# Designing a minibinder against a NUDIX domain-containing protein

The target is a NUDIX domain-containing protein from Candidatus Jorgensenbacteria.

Target sequence: MKQFTAVRSVIFHRDKILIIRESMRYAGGTQKGKYDFPGGKIEPGEQYDDAVKREVFEETGLRVKVGKPFHVGEWRPEINGERIQIIGIFFECSLSGDSEVKLSSAHDAYKWIEPEEYKQHNITEETERAFKAYLLK

Starting binder: GVEEIIKALEELADALLAVLAEFVERVIKELEERGDKEGVKKVREIAHKIEKAIRRELFEAIERVEEEEERRRQ

The predicted pose of the binder on its target:
Amino acid sequence: MKQFTAVRSVIFHRDKILIIRESMRYAGGTQKGKYDFPGGKIEPGEQYDDAVKREVFEETGLRVKVGKPFHVGEWRPEINGERIQIIGIFFECSLSGDSEVKLSSAHDAYKWIEPEEYKQHNITEETERAFKAYLLK
Amino acid sequence: GVEEIIKALEELADALLAVLAEFVERVIKELEERGDKEGVKKVREIAHKIEKAIRRELFEAIERVEEEEERRRQ
Repeated sequence: MKQFTAVRSVIFHRDKILIIRESMRYAGGTQKGKYDFPGGKIEPGEQYDDAVKREVFEETGLRVKVGKPFHVGEWRPEINGERIQIIGIFFECSLSGDSEVKLSSAHDAYKWIEPEEYKQHNITEETERAFKAYLLK
Repeated sequence: GVEEIIKALEELADALLAVLAEFVERVIKELEERGDKEGVKKVREIAHKIEKAIRRELFEAIERVEEEEERRRQ
């Protein structure tokens, strides 16, 4: 079974957290139509904080400062009949630039939400667990 | 200065992404009219890879420009 480490970015702006929705049209998507945090796999040889900055920029156009990790999740998506293991590390992040979101084509919507209202949104199970972990700290 | 260079790089990337999106939309529309669902999937996958490459190059270019400016100020 192939194994990967992914980073997920909990980005704060004016006491709200960014969530982005995976497009129904995204060929590589496994959680289509659901909201998640920006993020992706760490590449071989890449520093984890560089991966956070890169993935956030690629997916949202935002530039961030990487803060504390606060949660570790694990999921095992099935792609083309093969399961892969992903360990996800969730980081607190803050904006280091302007707040204009420019989504890539993998995502079709975004929201800045009050953290305590997370249950009102169609989020993934992993995202829900991360919100719970963040609020219980 | 550095801010002008970064703005120019962002404008270039935005222009390339806009052209890509227009071209992809046209190709997908034609494929959908023919009922070619596999072709639509392929074009979206390829287009997403190209988009990702453009955004990555922009990110790396901005990082390089800012690193050079920081060295010059020391």

All structures and binding effects here are computed predictions, not laboratory measurements.

## Trial 1: L58Y/E63K

The binder bearing L58Y/E63K is predicted to engage the target less tightly than the starting design. Tyr58 rests against target Phe57, as leucine did. Lys63 forms a new salt bridge with target Asp50, and binder Glu10 gains one with target Lys102. These gains do not explain the decline, and the starting binder remains the working design.

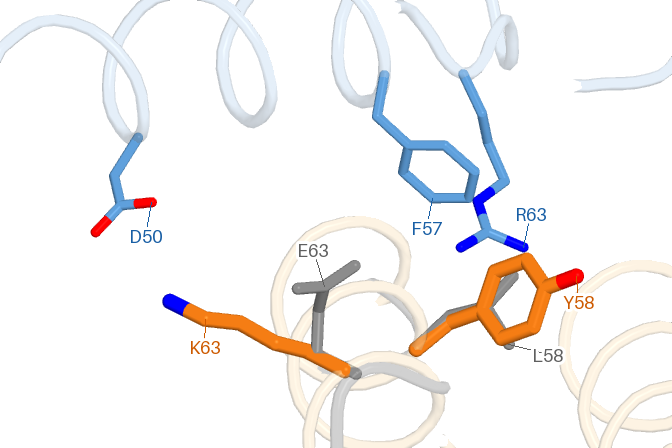
L58Y/E63K near target Asp50, Phe57 and Arg63, with old side chains gray, new ones orange and target residues blue. Throughout, dashed lines are the polar contacts of just the one model drawn; some don't hold up in repeat predictions, and the text doesn't count them.

## Trial 2: R55Q/F59N

R55Q/F59N is flagged for a large predicted affinity loss and is dropped. Arg55 had hydrogen-bonded to the backbone of target Lys102 and Leu103, while Phe59 lay against target Lys53, Arg54 and Phe57. The variant cannot be placed reliably, perhaps because the shorter amides supply neither arginine's reach nor a broad nonpolar face.

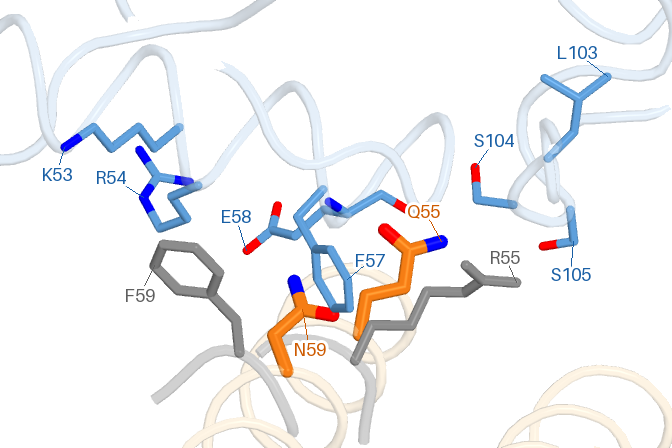
R55Q/F59N beside target Lys53, Arg54, Phe57, Glu58 and Leu103.

## Trial 3: K52F/R56E/I62L/E63A

In predicted binding, K52F/R56E/I62L/E63A is a long step backward. No dependable complex emerges, and the variant is discarded. Lys52 had touched target Glu58, and Arg56 had paired with target Glu43, whereas Ile62 and Glu63 made little contact. Reversing the charge at 56 plausibly turns attraction into repulsion, though it is not tested alone.

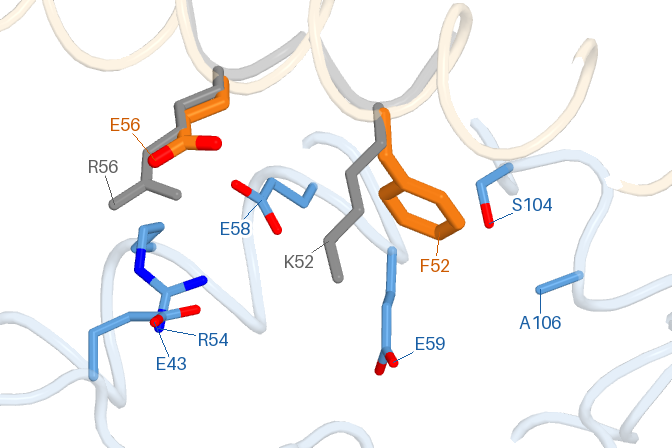
R56E and K52F near target Glu43, Arg54 and Glu58.

## Trial 4: E10I/E51D

The binder receives E10I/E51D, and the computed outcome is an improvement. Ile10 grazes target Lys102, where glutamate had no lasting contact. The shorter Asp51 keeps its hydrogen bond to the backbone of target Ser105 but loses the bond to that side chain and the contact with target Ser104. The contacts offer no clear reason for the gain. This variant becomes the working design.

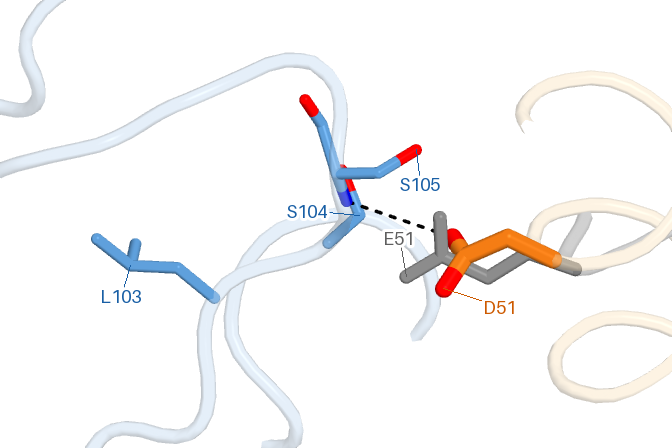
E51D beside target Leu103, Ser104 and Ser105.

## Trial 5: D51E/L58A

D51E/L58A is expected to strengthen binding, and both mutations are carried forward. Glu51 again reaches target Ser104 and bonds to both the backbone and side chain of Ser105. Ala58 still touches target Phe57, so that contact does not require a large residue. Binder Glu63 also gains a salt bridge with target Lys53, although it now lies near the like-charged target Asp50. Either mutation could account for the gain.

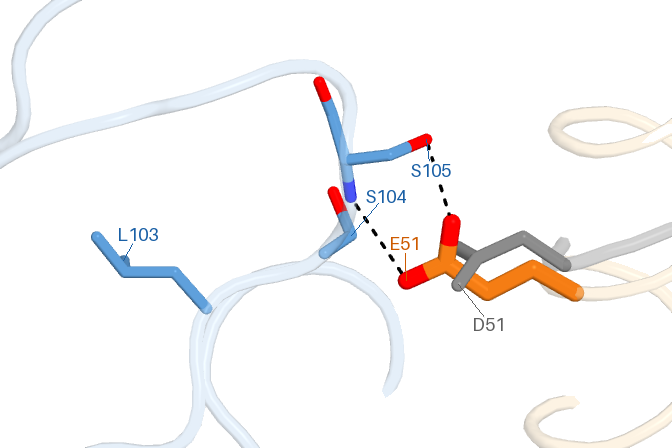
D51E beside target Leu103, Ser104 and Ser105.

## Trial 6: H48M/R55E/R56V/F59Q

With H48M/R55E/R56V/F59Q, the binder is predicted to hold the target far less tightly than the working design, which stays. The model finds no trustworthy binding arrangement. His48 had contacted target Tyr26 and Ala106 and bonded to Ser105. Both arginines and the Phe59 ring also disappear, and an acid at 55 probably suits neighboring target Glu58 poorly.

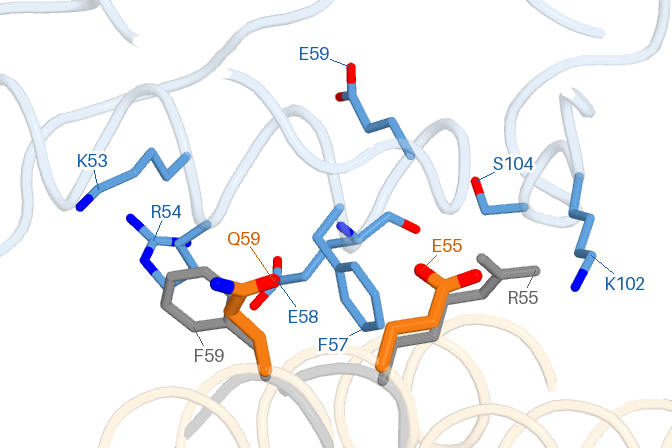
R55E and F59Q laid onto the earlier design's pose, near target Lys53, Arg54, Phe57 and Glu58.

## Trial 7: E51D/I62Y

The prediction flags E51D/I62Y for a large affinity loss, and the pair is rejected. Asp51 retains only the bond to the backbone of target Ser105. Tyr62 touches target Phe57, as isoleucine did, but binder Glu63 loses its bridge to target Lys53. Since Asp51 was part of an improvement in trial 4, the bulky tyrosine may be the greater problem.

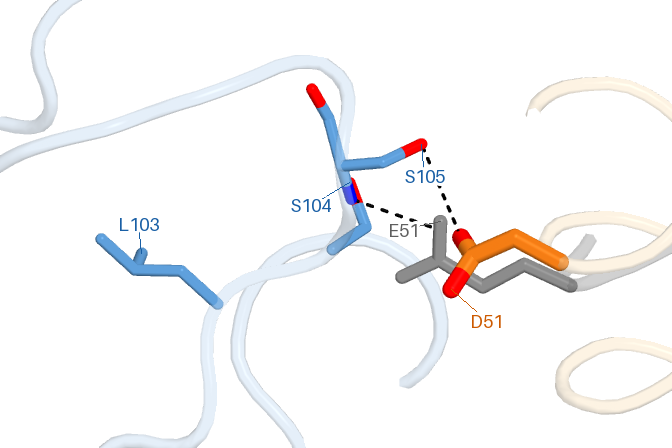
E51D next to target Leu103, Ser104 and Ser105.

## Trial 8: L16K/K29G/E33K/V65A

For modelled binding, L16K/K29G/E33K/V65A is an improvement, and it becomes the working design. None of these positions holds a persistent target contact before or after, and binder Lys52 loses its steady contact with target Glu58. The interface does not explain the gain. An indirect effect through the binder's helices or overall charge is possible.

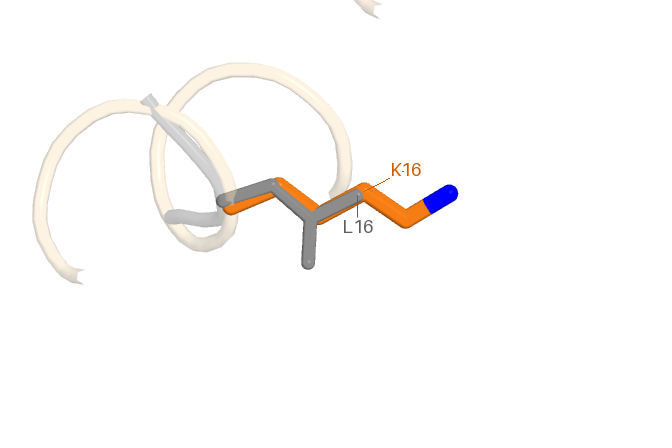
L16K, with no target residue close enough to be drawn.

## Trial 9: R55L/A58S

R55L/A58S is introduced, and predicted binding declines, so neither mutation is kept. Ser58 preserves the contact with target Phe57. Leu55 still touches target Glu58, but arginine's hydrogen bonds to the backbone of target Glu58, Lys102 and Leu103 are gone. A hydrocarbon side chain cannot donate such bonds, which is a likely cost.

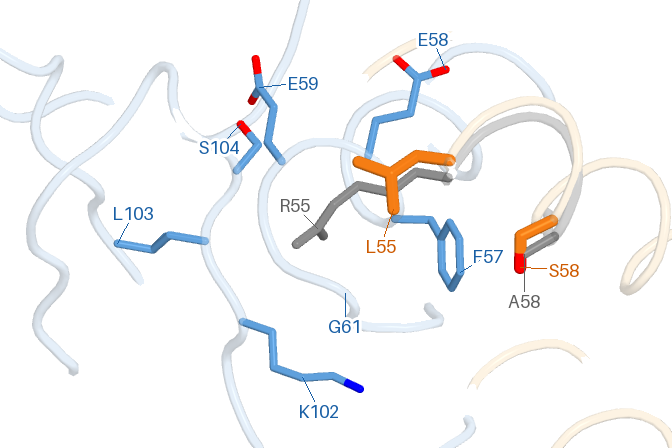
R55L/A58S near target Phe57, Glu58, Lys102 and Leu103.

## Trial 10: R44E/E45Q/R56I/I62N

R44E/E45Q/R56I/I62N is expected to weaken binding greatly and is set aside. Its placement on the target is uncertain. Glu44 might relieve the like-charge approach to target Arg25, and position 45 had no stable contact. However, Ile56 cannot replace arginine's bridges to target Glu43 and Glu58, and Asn62 puts a polar group where isoleucine met target Phe57.

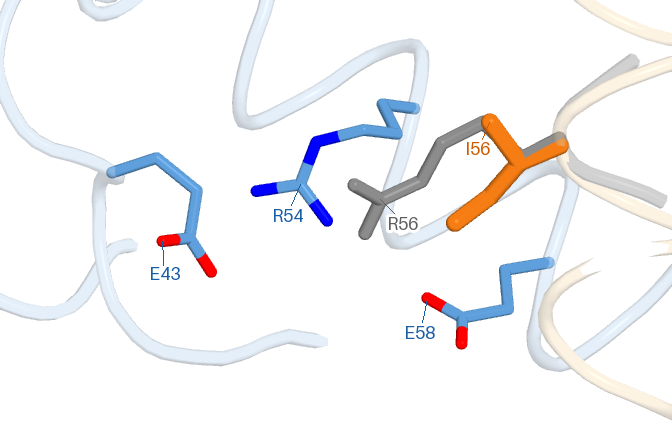
R56I near target Glu43, Arg54 and Glu58.

## Trial 11: I6L/E63D

The I6L/E63D binder is predicted to engage the target much less tightly, leaving the working design unchanged. Leu6 only brushes target Arg63, against which isoleucine sat. Binder Asp63 loses the bridge to target Lys53, and binder Arg55 loses its bond to the backbone of target Glu58. Both mutations are conservative, suggesting that shape and reach matter here even when charge is preserved.

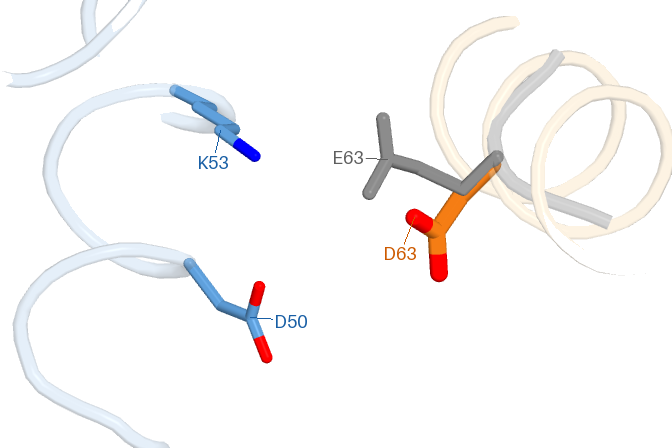
E63D beside target Asp50 and Lys53.

## Trial 12: E3D/H48S/E51R/E63K

E3D/H48S/E51R/E63K carries a flag for a large predicted loss of affinity and is discarded. No credible complex is obtained. Binder Glu3 had paired with target Arg63, and binder Glu63 with target Lys53. His48 and Glu51 had both bonded to target Ser105. A small serine and a long, positive arginine probably cannot reproduce their fit against that loop.

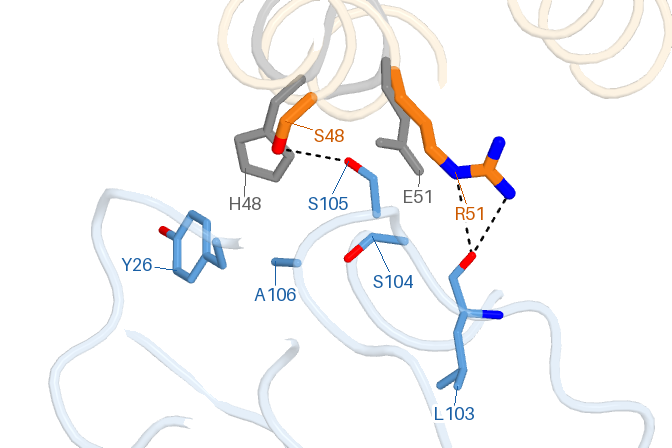
E51R and H48S near target Tyr26, Ser104, Ser105 and Ala106.

## Trial 13: I10D/E51M/R55I/R56H

In computed binding, I10D/E51M/R55I/R56H falls far behind the working design and is dropped. The binding geometry is unresolved. Ile10 had only skimmed the target, but Glu51 and Arg55 bonded to the target loop spanning Lys102 to Ser105, which methionine and isoleucine are ill equipped to do. His56, shorter and mostly neutral, is also an unlikely substitute for arginine's salt bridges.

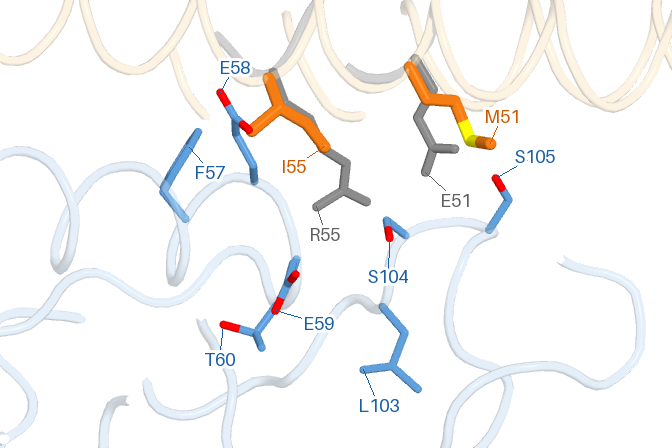
R55I and E51M laid onto the earlier design's pose, near target Glu58, Leu103, Ser104 and Ser105.

## Trial 14: I6Q/D14E/H48V/E63K

The mutations I6Q/D14E/H48V/E63K bring a steep predicted decline and are not retained. Gln6 hydrogen-bonds to target Arg63, and binder Lys63 pairs with target Asp50 instead of Lys53. Glu14 touches target Lys102 without aspartate's salt bridge. Val48 still meets target Tyr26 and Ala106 but cannot bond to Ser105. Binder Ile62 also leaves target Phe57. The new polar contacts apparently do not repay these losses.

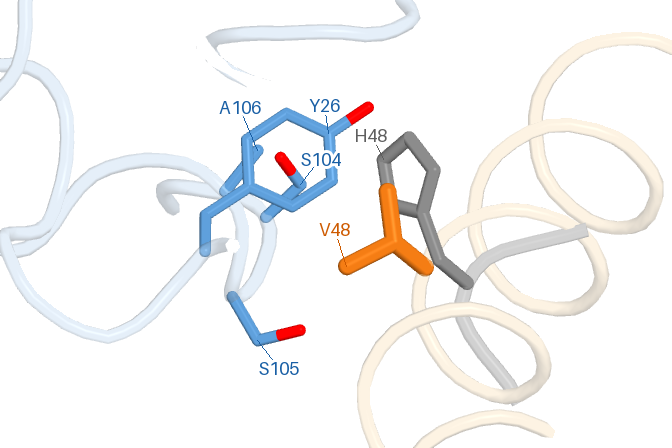
H48V beside target Tyr26, Ser105 and Ala106.

## Trial 15: I10K/R55M

I10K/R55M is expected to weaken binding, so the working design stands. Lys10 makes far more contact than isoleucine, touching target Phe57, bonding to the backbone of Gly61 and pairing with Asp98. Met55 lies against target Phe57 and Glu58 but gives up arginine's backbone hydrogen bonds. As in trial 9, those bonds seem hard to replace.

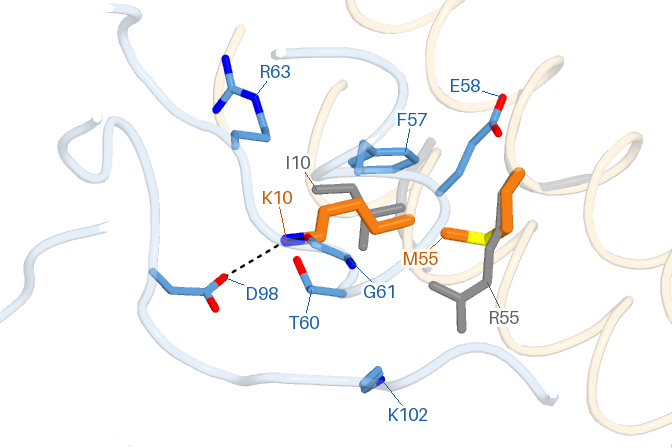
R55M and I10K near target Phe57, Glu58, Gly61, Asp98 and Lys102.

## Trial 16: E51K/F59I/E63V/E66D

Bearing E51K/F59I/E63V/E66D, the binder is predicted to grip the target far less tightly, and the variant is rejected. It has no well-supported position on the target. The original glutamates engaged target Ser105, Lys53 and Arg63, respectively, and are now reversed in charge, neutralized or shortened. Ile59 remains nonpolar but may cover less of the target helix than a phenyl ring.

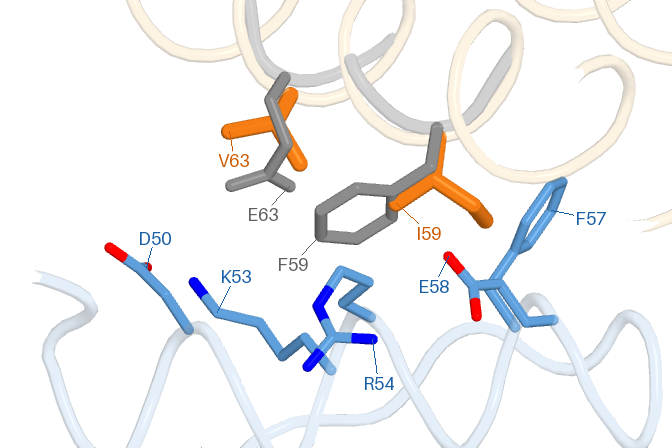
F59I and E63V laid onto the earlier design's pose, near target Asp50, Lys53, Arg54 and Phe57.

## Trial 17: I10Y/D14Y/K52Q/E63Q

I10Y/D14Y/K52Q/E63Q is flagged for a large loss in modelled affinity and goes no further. Tyr10 reaches target Phe57 and the backbone of Gly61, while Gln52 loses a faint contact with target Glu58. Tyr14 merely leans on target Lys102, and Gln63 bonds to target Asp50 instead of pairing with Lys53. Giving up the salt bridges to both lysines may outweigh the additions.

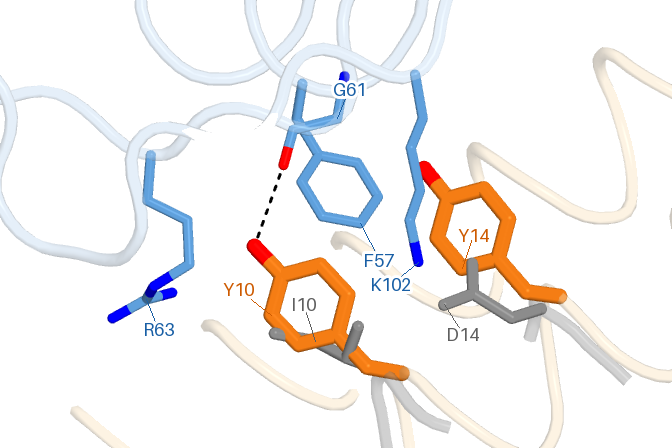
I10Y and D14Y near target Phe57, Gly61 and Lys102.

## Trial 18: A13M/E51D

For predicted binding, A13M/E51D is neither a clear gain nor a clear loss, and it is not adopted. Met13 reaches target Phe57, which alanine did not. Asp51 makes only glancing contact with target Ser104 and Ser105, and binder Glu63 loses its bridge to target Lys53. The new nonpolar contact may offset the lost polar ones.

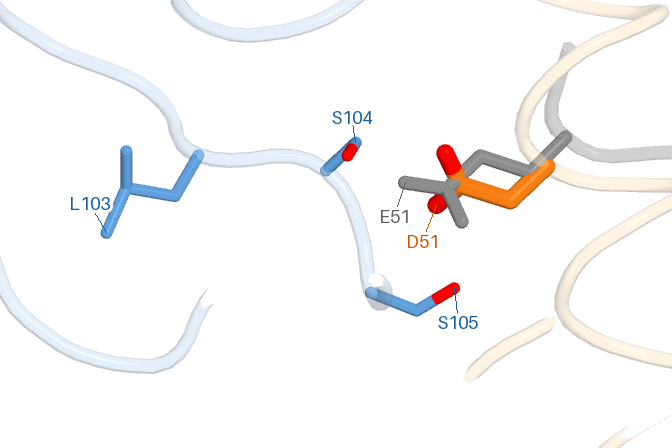
E51D alongside target Leu103, Ser104 and Ser105.

## The resulting design

The best design is that of trial 8, which carries E10I/L16K/K29G/E33K/L58A/V65A. It is predicted to bind far better than the starting binder, with a confidently modelled interface.

Final binder: GVEEIIKALIELADAKLAVLAEFVERVIGELEKRGDKEGVKKVREIAHKIEKAIRREAFEAIERAEEEEERRRQ

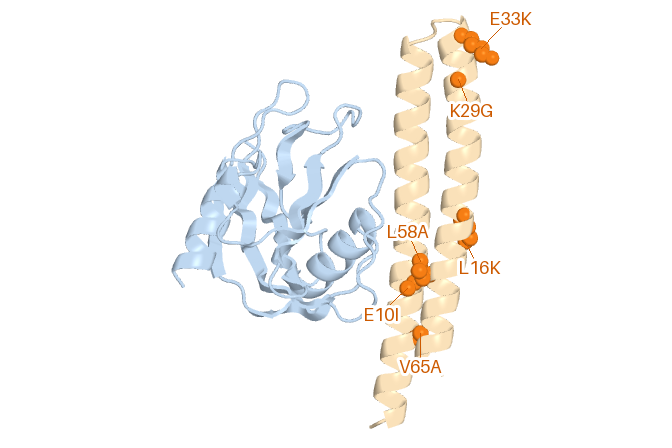
The whole final complex, with the target pale blue, the binder pale orange and side chains that differ from the start as orange spheres.

## What the predictions favor

The binder's second helix carries most of the interface. The predictions favor Arg55 for bonding to the target backbone at Glu58, Lys102 and Leu103, Arg56 for pairing with target Glu43 and Glu58, and aromatic Phe59 against target Lys53, Arg54 and Phe57. Small Ala58 and aliphatic Ile62 also meet target Phe57. His48 and Glu51 supply hydrogen bonds to target Ser105, although aspartate at 51 is sometimes tolerated.

Around this core, acidic side chains meet the target's basic ones: binder Asp14 with Lys102, binder Glu63 with Lys53, and binder Glu3 and Glu66 with Arg63, which binder Ile6 also touches.

The predictions argue against replacing Arg55, Arg56 or Phe59, removing His48's hydrogen bond, or shortening, neutralizing or reversing the acid at binder position 63. Because mutations always come in groups, these preferences are inferences from recurring patterns. Added contacts alone do not ensure better predicted binding, so the modelled hydrogen bonds and salt bridges are best preserved first.